# Side-chain replacements in a nanobody against Tail protein X

Target, Tail protein X: MSSTYRTRQDDVLDWVCWKHYGTTAGAVEAVLDANPGLAEHGPILPGNLVITLPELVTPATVTTIKLWD

Starting nanobody: QVQLQESGGGLVQAGGSLRLSCAASGRISSNFIMAWFRQTPGKEREFVAAIYWIDDRTLYADSVKGRLTISRGNAKNTVSLQMNVLKPDDTAVYYCAAVDYDEEGYRVYWGQGTQVTVSS

The predicted pose of the binder on its target:
Amino acid sequence: MSSTYRTRQDDVLDWVCWKHYGTTAGAVEAVLDANPGLAEHGPILPGNLVITLPELVTPATVTTIKLWD
Amino acid sequence: QVQLQESGGGLVQAGGSLRLSCAASGRISSNFIMAWFRQTPGKEREFVAAIYWIDDRTLYADSVKGRLTISRGNAKNTVSLQMNVLKPDDTAVYYCAAVDYDEEGYRVYWGQGTQVTVSS
Repeated sequence: MSSTYRTRQDDVLDWVCWKHYGTTAGAVEAVLDANPGLAEHGPILPGNLVITLPELVTPATVTTIKLWD
Repeated sequence: QVQLQESGGGLVQAGGSLRLSCAASGRISSNFIMAWFRQTPGKEREFVAAIYWIDDRTLYADSVKGRLTISRGNAKNTVSLQMNVLKPDDTAVYYCAAVDYDEEGYRVYWGQGTQVTVSS
């Protein structure tokens, strides 16, 4: 379900999300929510930080009409 | 290649204010991010604030919320860090940082740093 990732110095969170999920829409927010305190590191991450990459609940390809979300 | 130059550091008494600036030169994409970090001797570099060029979204460390404000400067490709109600704990070298995206990835750039000293 969820994955973990150990950062390297100067990893960029938006790029990590893009590489893992294929999108940044809602992904950065989900990762911040799953990792209390991560936002304190800012957009450029220190190395050796273990972050949880949660499974996104409603990817863009879900058949549910977006108006109901 | 992007180059960053910080300015505005100095000595200030507790409760005072300073305004830091950072100018970015070189080729810059619309997905540019600029940020401020700070570091005291013997400690790891600490995030302060960031601004995203594409939508002007800002992000702050909890320790500085309400006292420090990042904004775009008036000059092209500049950011400012307005620092109010300064405390001795704010004493550090302040580094400007930038993330610039291209077709194949991104690059992170760091400035040389500017010293801020807050005396009691």

All structures and outcomes reported here were computed with a structural model, and remain plausible predictions untested by experiment.

## The CDR3 loop near target Trp15

The first step changed binder Gly105 to Lys (numbering is sequential along each chain), at a CDR3 position that only grazed target Trp15. Predicted affinity was essentially unchanged, and the starting design remained the incumbent. Lysine also only grazed Trp15, although binder Glu103 gained contact with target Trp18.

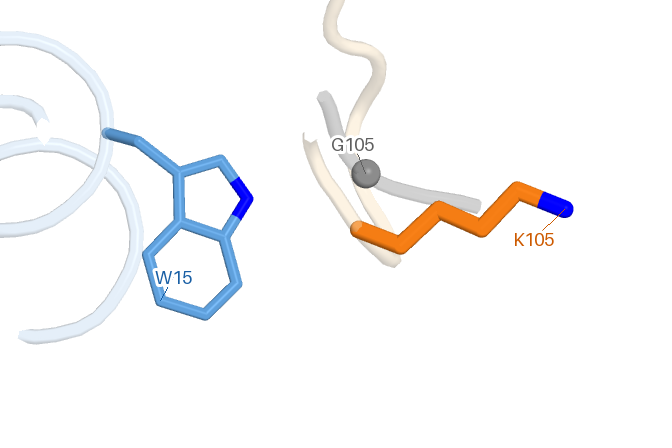
Gly105 to Lys beside target Trp15, with the old side chain in gray, the new in orange and the target in blue. Throughout, dashed lines are the polar contacts of just the one model drawn; the text counts only contacts that most of the models share.

Binder Glu104, also at the margin of target Trp15, was changed to Tyr. The variant was superior by the score and became the incumbent. Tyrosine itself made little contact, but binder Ser30 gained a hydrogen bond to target Asp69, and binder Asn31 packed against target Leu67 and bonded to its backbone. The benefit may therefore have been indirect.

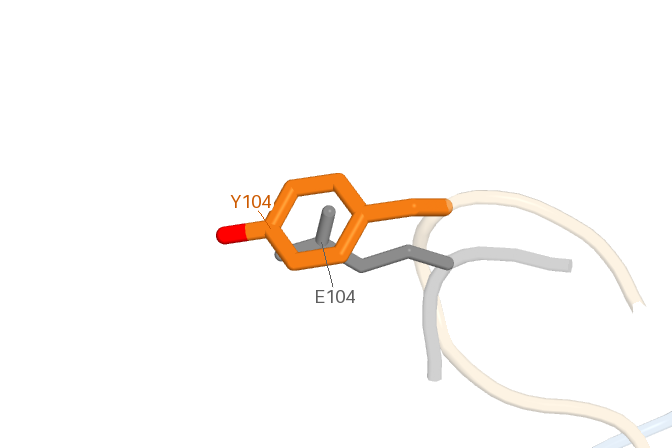
Glu104 to Tyr, with no target residue near enough to be drawn.

## The CDR loops around target Pro43 and Asp69

The next step combined Ser30 to Arg, Ile33 to Asn and Tyr106 to Trp. Ser30 had bonded to target Asp69, and Ile33 had rested on target Pro43. Tyr106 had hydrogen-bonded to the target backbone at Asp10 and Val12 while packing against Asp11, Val12 and Trp15. Predicted binding was far weaker, and the variant was discarded. The model could not place it reliably, and no single replacement could be blamed.

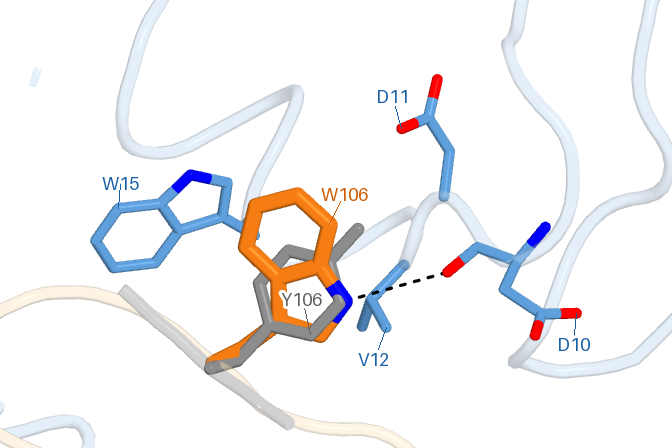
Tyr106 to Trp, with target Asp10, Asp11, Val12 and Trp15.

Thr58 to Glu altered a CDR2 residue that had no lasting contact with the target. The variant was level with the incumbent by the score and was not kept. Glutamate made no stable contact either, which probably explained the indifference.

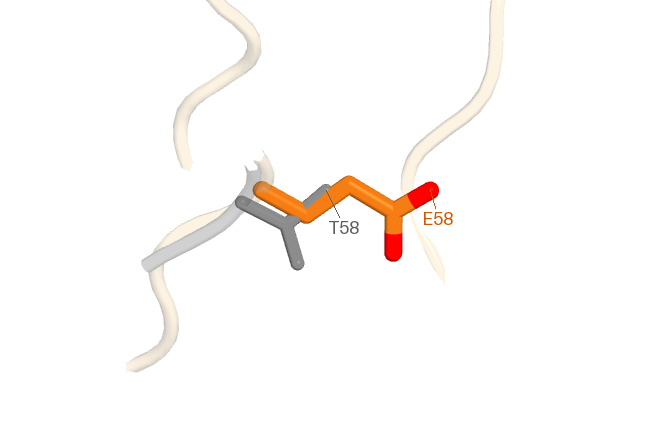
Thr58 to Glu, with no target residue within drawing range.

Ser30 to Trp was paired with Ala50 to Pro, replacing the binder's partner for target Asp69 and a residue lying against target Pro43. By the model, this variant was much less likely to bind, and it was dropped. No dependable complex emerged. Tryptophan's bulk or proline's backbone constraint could have been responsible.

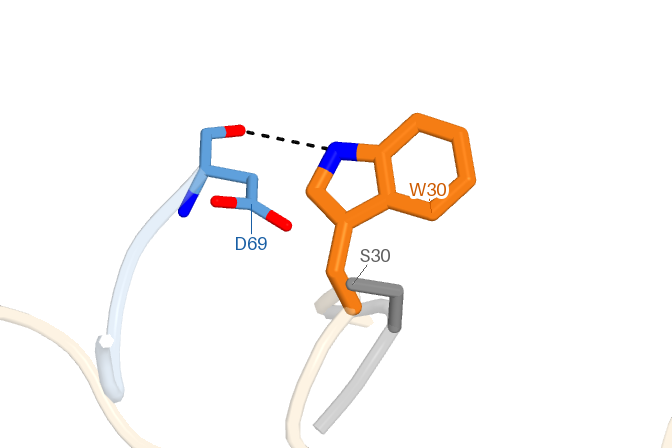
Ser30 to Trp, with target Asp69.

## The surface around target Asp14, Trp15 and Trp68

Binder Tyr101, which lay against target Trp15, Leu67 and Trp68, was changed to Trp. The replacement was expected neither to help nor to hurt, so the incumbent stood. Tryptophan contacted target Asp14, Trp15, Trp18 and Thr24, and binder Tyr52, Asp102 and Glu103 gained contacts while Ser30 and Asn31 lost theirs. The gains and losses apparently cancelled.

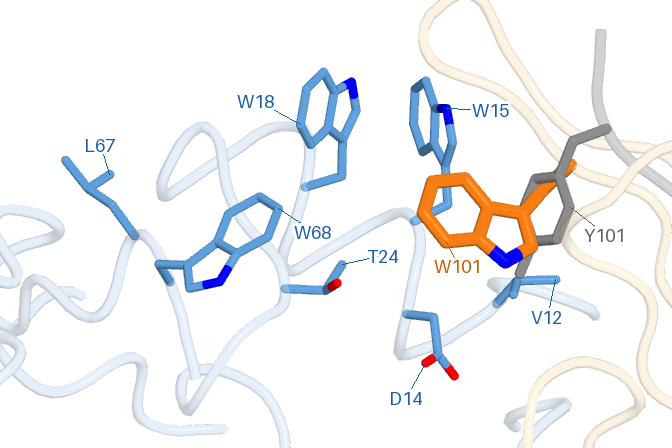
Tyr101 to Trp, with target Asp14, Trp15, Trp18, Thr24, Leu67 and Trp68.

Tyr101 to Lys removed the same ring, this time with Gly105 to Ser at the edge of target Trp15. Predicted affinity decreased, and neither was retained. Lysine found no stable partner, serine added nothing evident, and binder Ser30 and Asn31 again disengaged. Lost aromatic packing was a plausible cause, though it was not isolated.

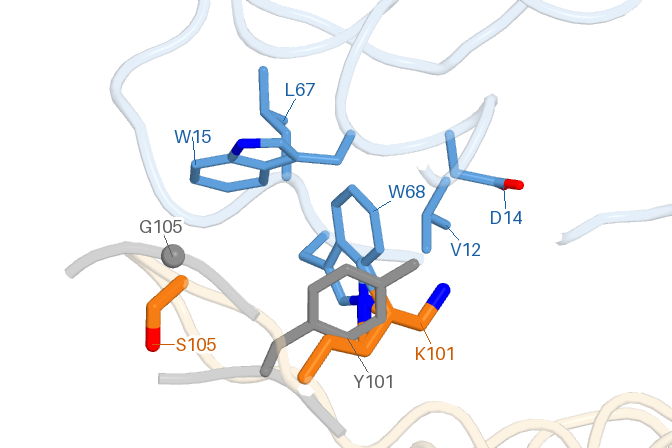
Tyr101 to Lys and Gly105 to Ser, with target Trp15, Leu67 and Trp68.

In CDR2, Tyr52 to Phe removed the hydroxyl from a residue in marginal contact with target Asp14 and Pro43. The variant was inferior by the score and was set aside. Phenylalanine was just as peripheral, but binder Ser30 lost target Asp69 and binder Tyr101 lost target Trp15. The local contacts did not explain why the hydroxyl mattered.

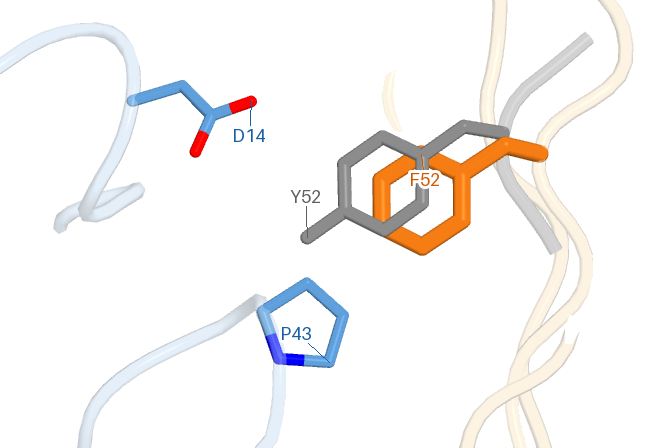
Tyr52 to Phe, with target Asp14 and Pro43.

Tyr106 to Leu and Val108 to Ala shrank two binder side chains, the first bonded to the target backbone at Asp10 and Val12, the second packed against target Asp10 and Ile44. The pair was expected to hurt and was rejected. Leucine still touched target Val12 and Trp15 but formed no hydrogen bonds, and alanine reached only Ile44. Either loss could have loosened the interface.

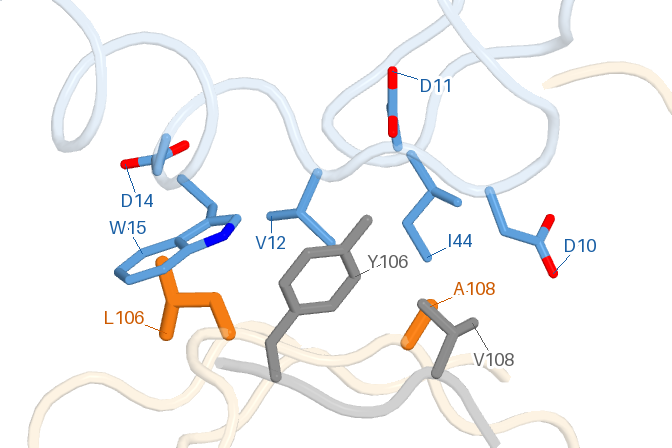
Tyr106 to Leu and Val108 to Ala, with target Asp10, Val12, Trp15 and Ile44.

Gly105 to Phe put a ring where the binder had only skimmed target Trp15. Predicted binding was weaker, and glycine stayed. The ring gained no packing, while binder Ser30, Tyr101 and Tyr106 lost interactions with target Asp69, Trp68 and Val12, respectively. Lysine had been tolerated here, so the ring's shape may have been what disturbed the loop.

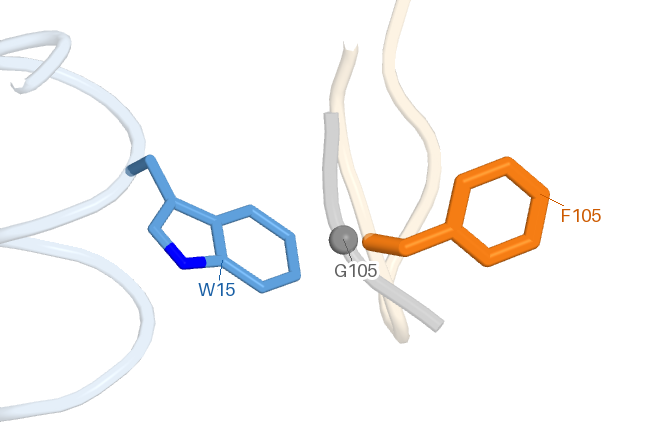
Gly105 to Phe, with target Trp15.

Tyr101 to Arg came with Asp102 to Ser. The tyrosine had packed against target Trp15, Leu67 and Trp68, and the aspartate had brushed both tryptophans. Predicted affinity increased, making this variant the incumbent. Arg101 formed a salt bridge with target Asp14 and contacted Trp68, while Ser102 made a backbone hydrogen bond with target Trp15. Binder Glu103 and Tyr106 gained interactions as Ser30 and Asn31 lost theirs. Arginine's flat guanidinium group can both pair with an acid and lie against a ring, which might explain the contrast with lysine, but Ser102 may have contributed as well.

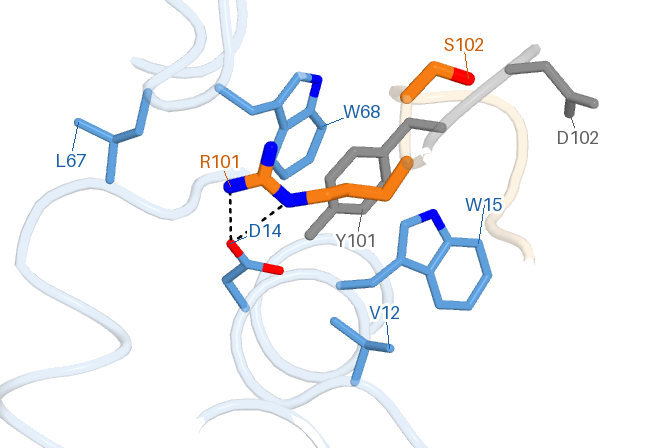
Tyr101 to Arg and Asp102 to Ser, with target Asp14, Trp15, Leu67 and Trp68.

## CDR3 at target Asp10, Ile44 and Trp18

Binder Val108, seated against target Asp10 and Ile44, was changed to Tyr. The result was far inferior by the score, and valine was kept. The model found no reliable binding arrangement, possibly because the site lacked room for a large ring.

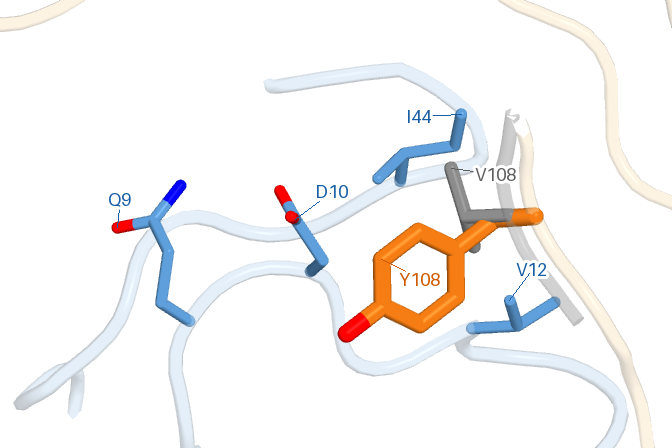
Val108 to Tyr, with target Gln9, Asp10, Val12 and Ile44.

Glu103 to Pro replaced a binder residue that leaned on target Trp18. Predicted binding was about as strong as before, and the incumbent was retained. Proline packed against target Trp18 and Trp68 and made a backbone hydrogen bond with Trp18, yet these contacts brought no clear advantage.

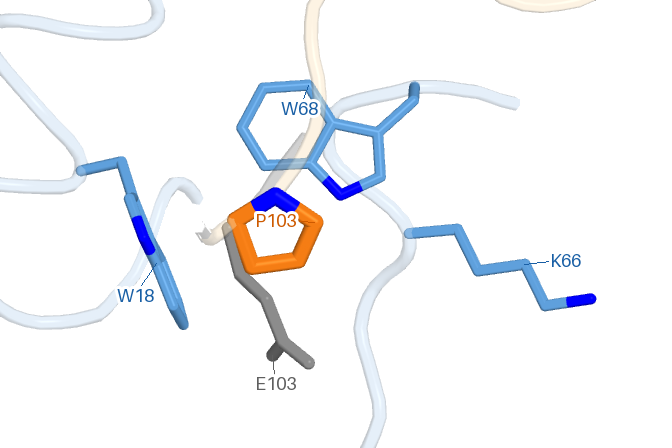
Glu103 to Pro, with target Trp18, Lys66 and Trp68.

Tyr106 to Asp was combined with Val108 to Glu. In this incumbent, the tyrosine bonded to target Asp11 and touched Val12 and Trp15, while the valine met target Asp10 and Ile44. Predicted affinity decreased sharply, and both were discarded. No trustworthy complex was obtained. The new carboxylates probably sacrificed nonpolar packing and were repelled by the target's aspartates.

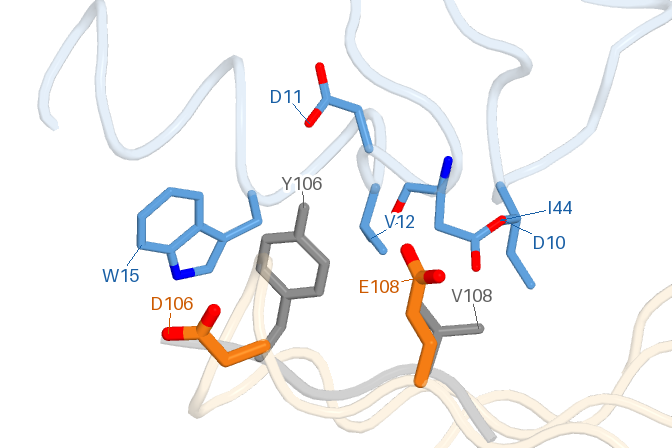
Tyr106 to Asp and Val108 to Glu, overlaid on the earlier design's pose, with target Asp10, Asp11, Val12, Trp15 and Ile44.

## The CDR loops and the target's C-terminal segment

The following step joined Met34 to Ile, Leu59 to Pro and Glu103 to Pro. Of these binder residues, only Glu103 had a persistent contact, with target Trp18. The variant was more likely to bind, by the model, and became the incumbent. Pro103 engaged target Trp18 and Trp68 as before, while Ile34 and Pro59 made no stable contact. Binder Ser30 regained target Asp69, and binder Arg57 reached target Ile65. Since Pro103 alone had been neutral, one or both companions probably contributed, perhaps by shaping the loops.

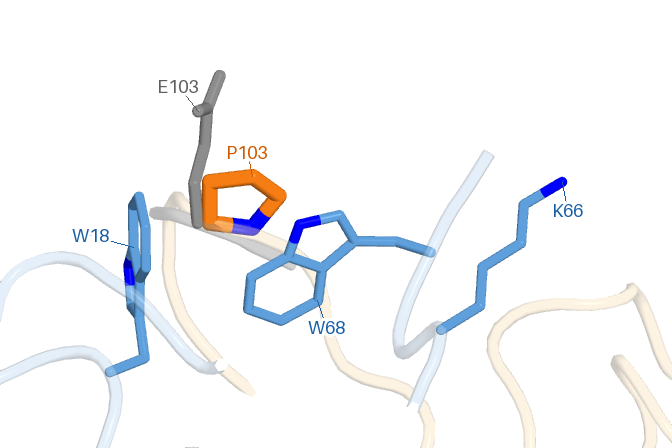
Glu103 to Pro within the combined variant, with target Trp18, Lys66 and Trp68.

Ile33 to Val shortened a binder side chain on target Pro43, and Asp55 to Ser changed one with no regular partner. Together they were expected to hurt considerably and were not adopted. Valine still met Pro43 and serine grazed target Asp69, but binder Ser30, Ile54 and Arg57 lost target Asp69, Lys66 and Ile65, respectively. That release may explain the decline, although which replacement caused it was unclear.

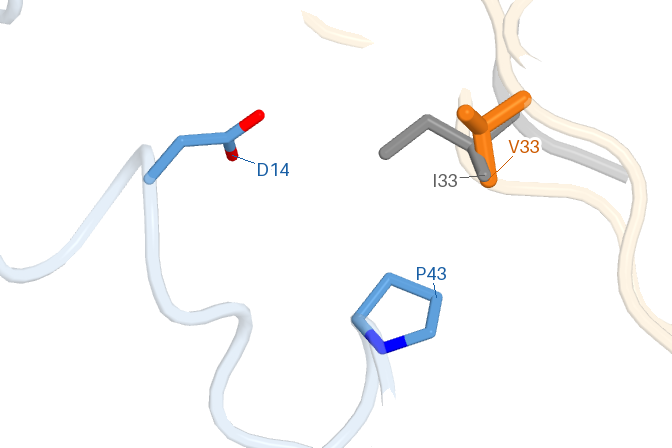
Ile33 to Val, with target Asp14 and Pro43.

## The target stretch from Asp10 to Trp18

Tyr52 to Phe, Arg101 to Gly and Tyr106 to Arg were made together. Tyr52 had lightly touched target Asp14 and Pro43. Arg101 had held target Asp14, Leu67 and Trp68, and Tyr106 had engaged target Asp10, Val12 and Trp15. Predicted binding was much weaker, leaving the incumbent in place. The variant could not be positioned with confidence, plausibly because well-connected CDR3 side chains were lost at once.

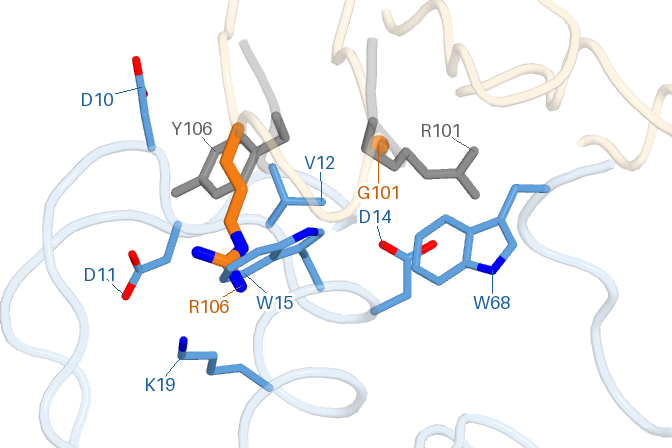
Arg101 to Gly and Tyr106 to Arg, overlaid on the earlier design's pose, with target Asp10, Val12, Asp14, Trp15 and Trp68.

Arg57 to Lys altered the binder's contact with target Ile65, and Val108 to Ile its contact with target Asp10 and Ile44. By the model, binding was about equally likely, and the pair was not carried forward. Isoleucine additionally reached target Val12, whereas lysine lost Ile65. At target Asp10, a salt bridge from binder Arg45 replaced contacts from binder Trp110, suggesting an even trade overall.

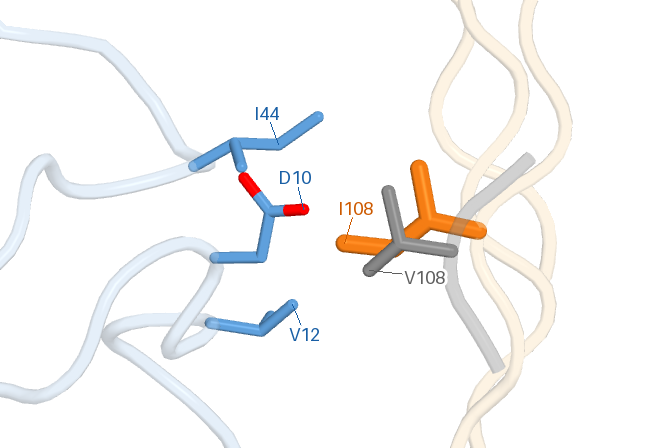
Val108 to Ile, with target Asp10, Val12 and Ile44.

Pro103 to Asp, Tyr104 to Arg and Gly105 to Asn changed adjacent CDR3 residues. Proline had engaged target Trp18 and Trp68, tyrosine had grazed target Trp15, and glycine by now made a backbone hydrogen bond with Trp15. The variant was markedly inferior by the score and was rejected. Asp103 had no stable contact, the other two only skimmed Trp15, and binder Ser30, Arg57 and Arg101 lost interactions. Removing proline and glycine together may have reshaped the loop.

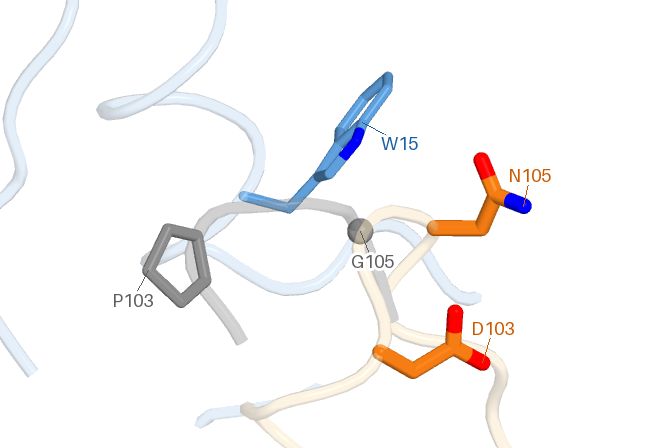
Pro103 to Asp and Gly105 to Asn, with the old binder overlaid on the new pose beside target Trp15.

## The interface as a whole

The best design carried Met34 to Ile, Leu59 to Pro, Tyr101 to Arg, Asp102 to Ser, Glu103 to Pro and Glu104 to Tyr. It was far superior to the start by the score, with a confidently modelled interface.

Final nanobody: QVQLQESGGGLVQAGGSLRLSCAASGRISSNFIIAWFRQTPGKEREFVAAIYWIDDRTPYADSVKGRLTISRGNAKNTVSLQMNVLKPDDTAVYYCAAVDRSPYGYRVYWGQGTQVTVSS

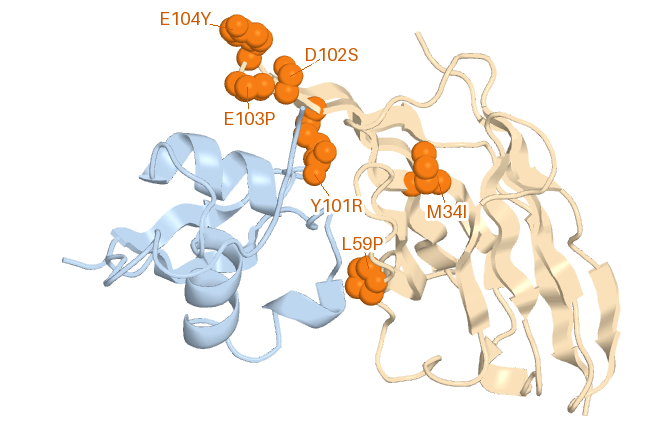
The final complex, with the target in pale blue, the binder in pale orange and side chains that differ from the start as orange spheres.

The predictions favored a nonpolar bed for target Pro43 and Ile44, supplied by binder Ile33, Phe37, Phe47, Ala50, Val99, Val108 and Trp110. In CDR3, they favored Arg101 opposite target Asp14 together with Ser102, and a tyrosine at 106 able both to cover target Val12 and Trp15 and to bond to the nearby backbone. Binder position 108 suited a branched aliphatic residue. Binder Tyr52 and Tyr104 were preferred despite little direct contact, and Pro103, against target Trp18 and Trp68, was favored only alongside Ile34 and Pro59.

The predictions disfavored Phe at binder position 105, Tyr at 108, and paired acids facing target Asp10 and Asp11. Every variant that replaced binder Ser30, Ile33 or Tyr106 also fared worse, although each carried other replacements too.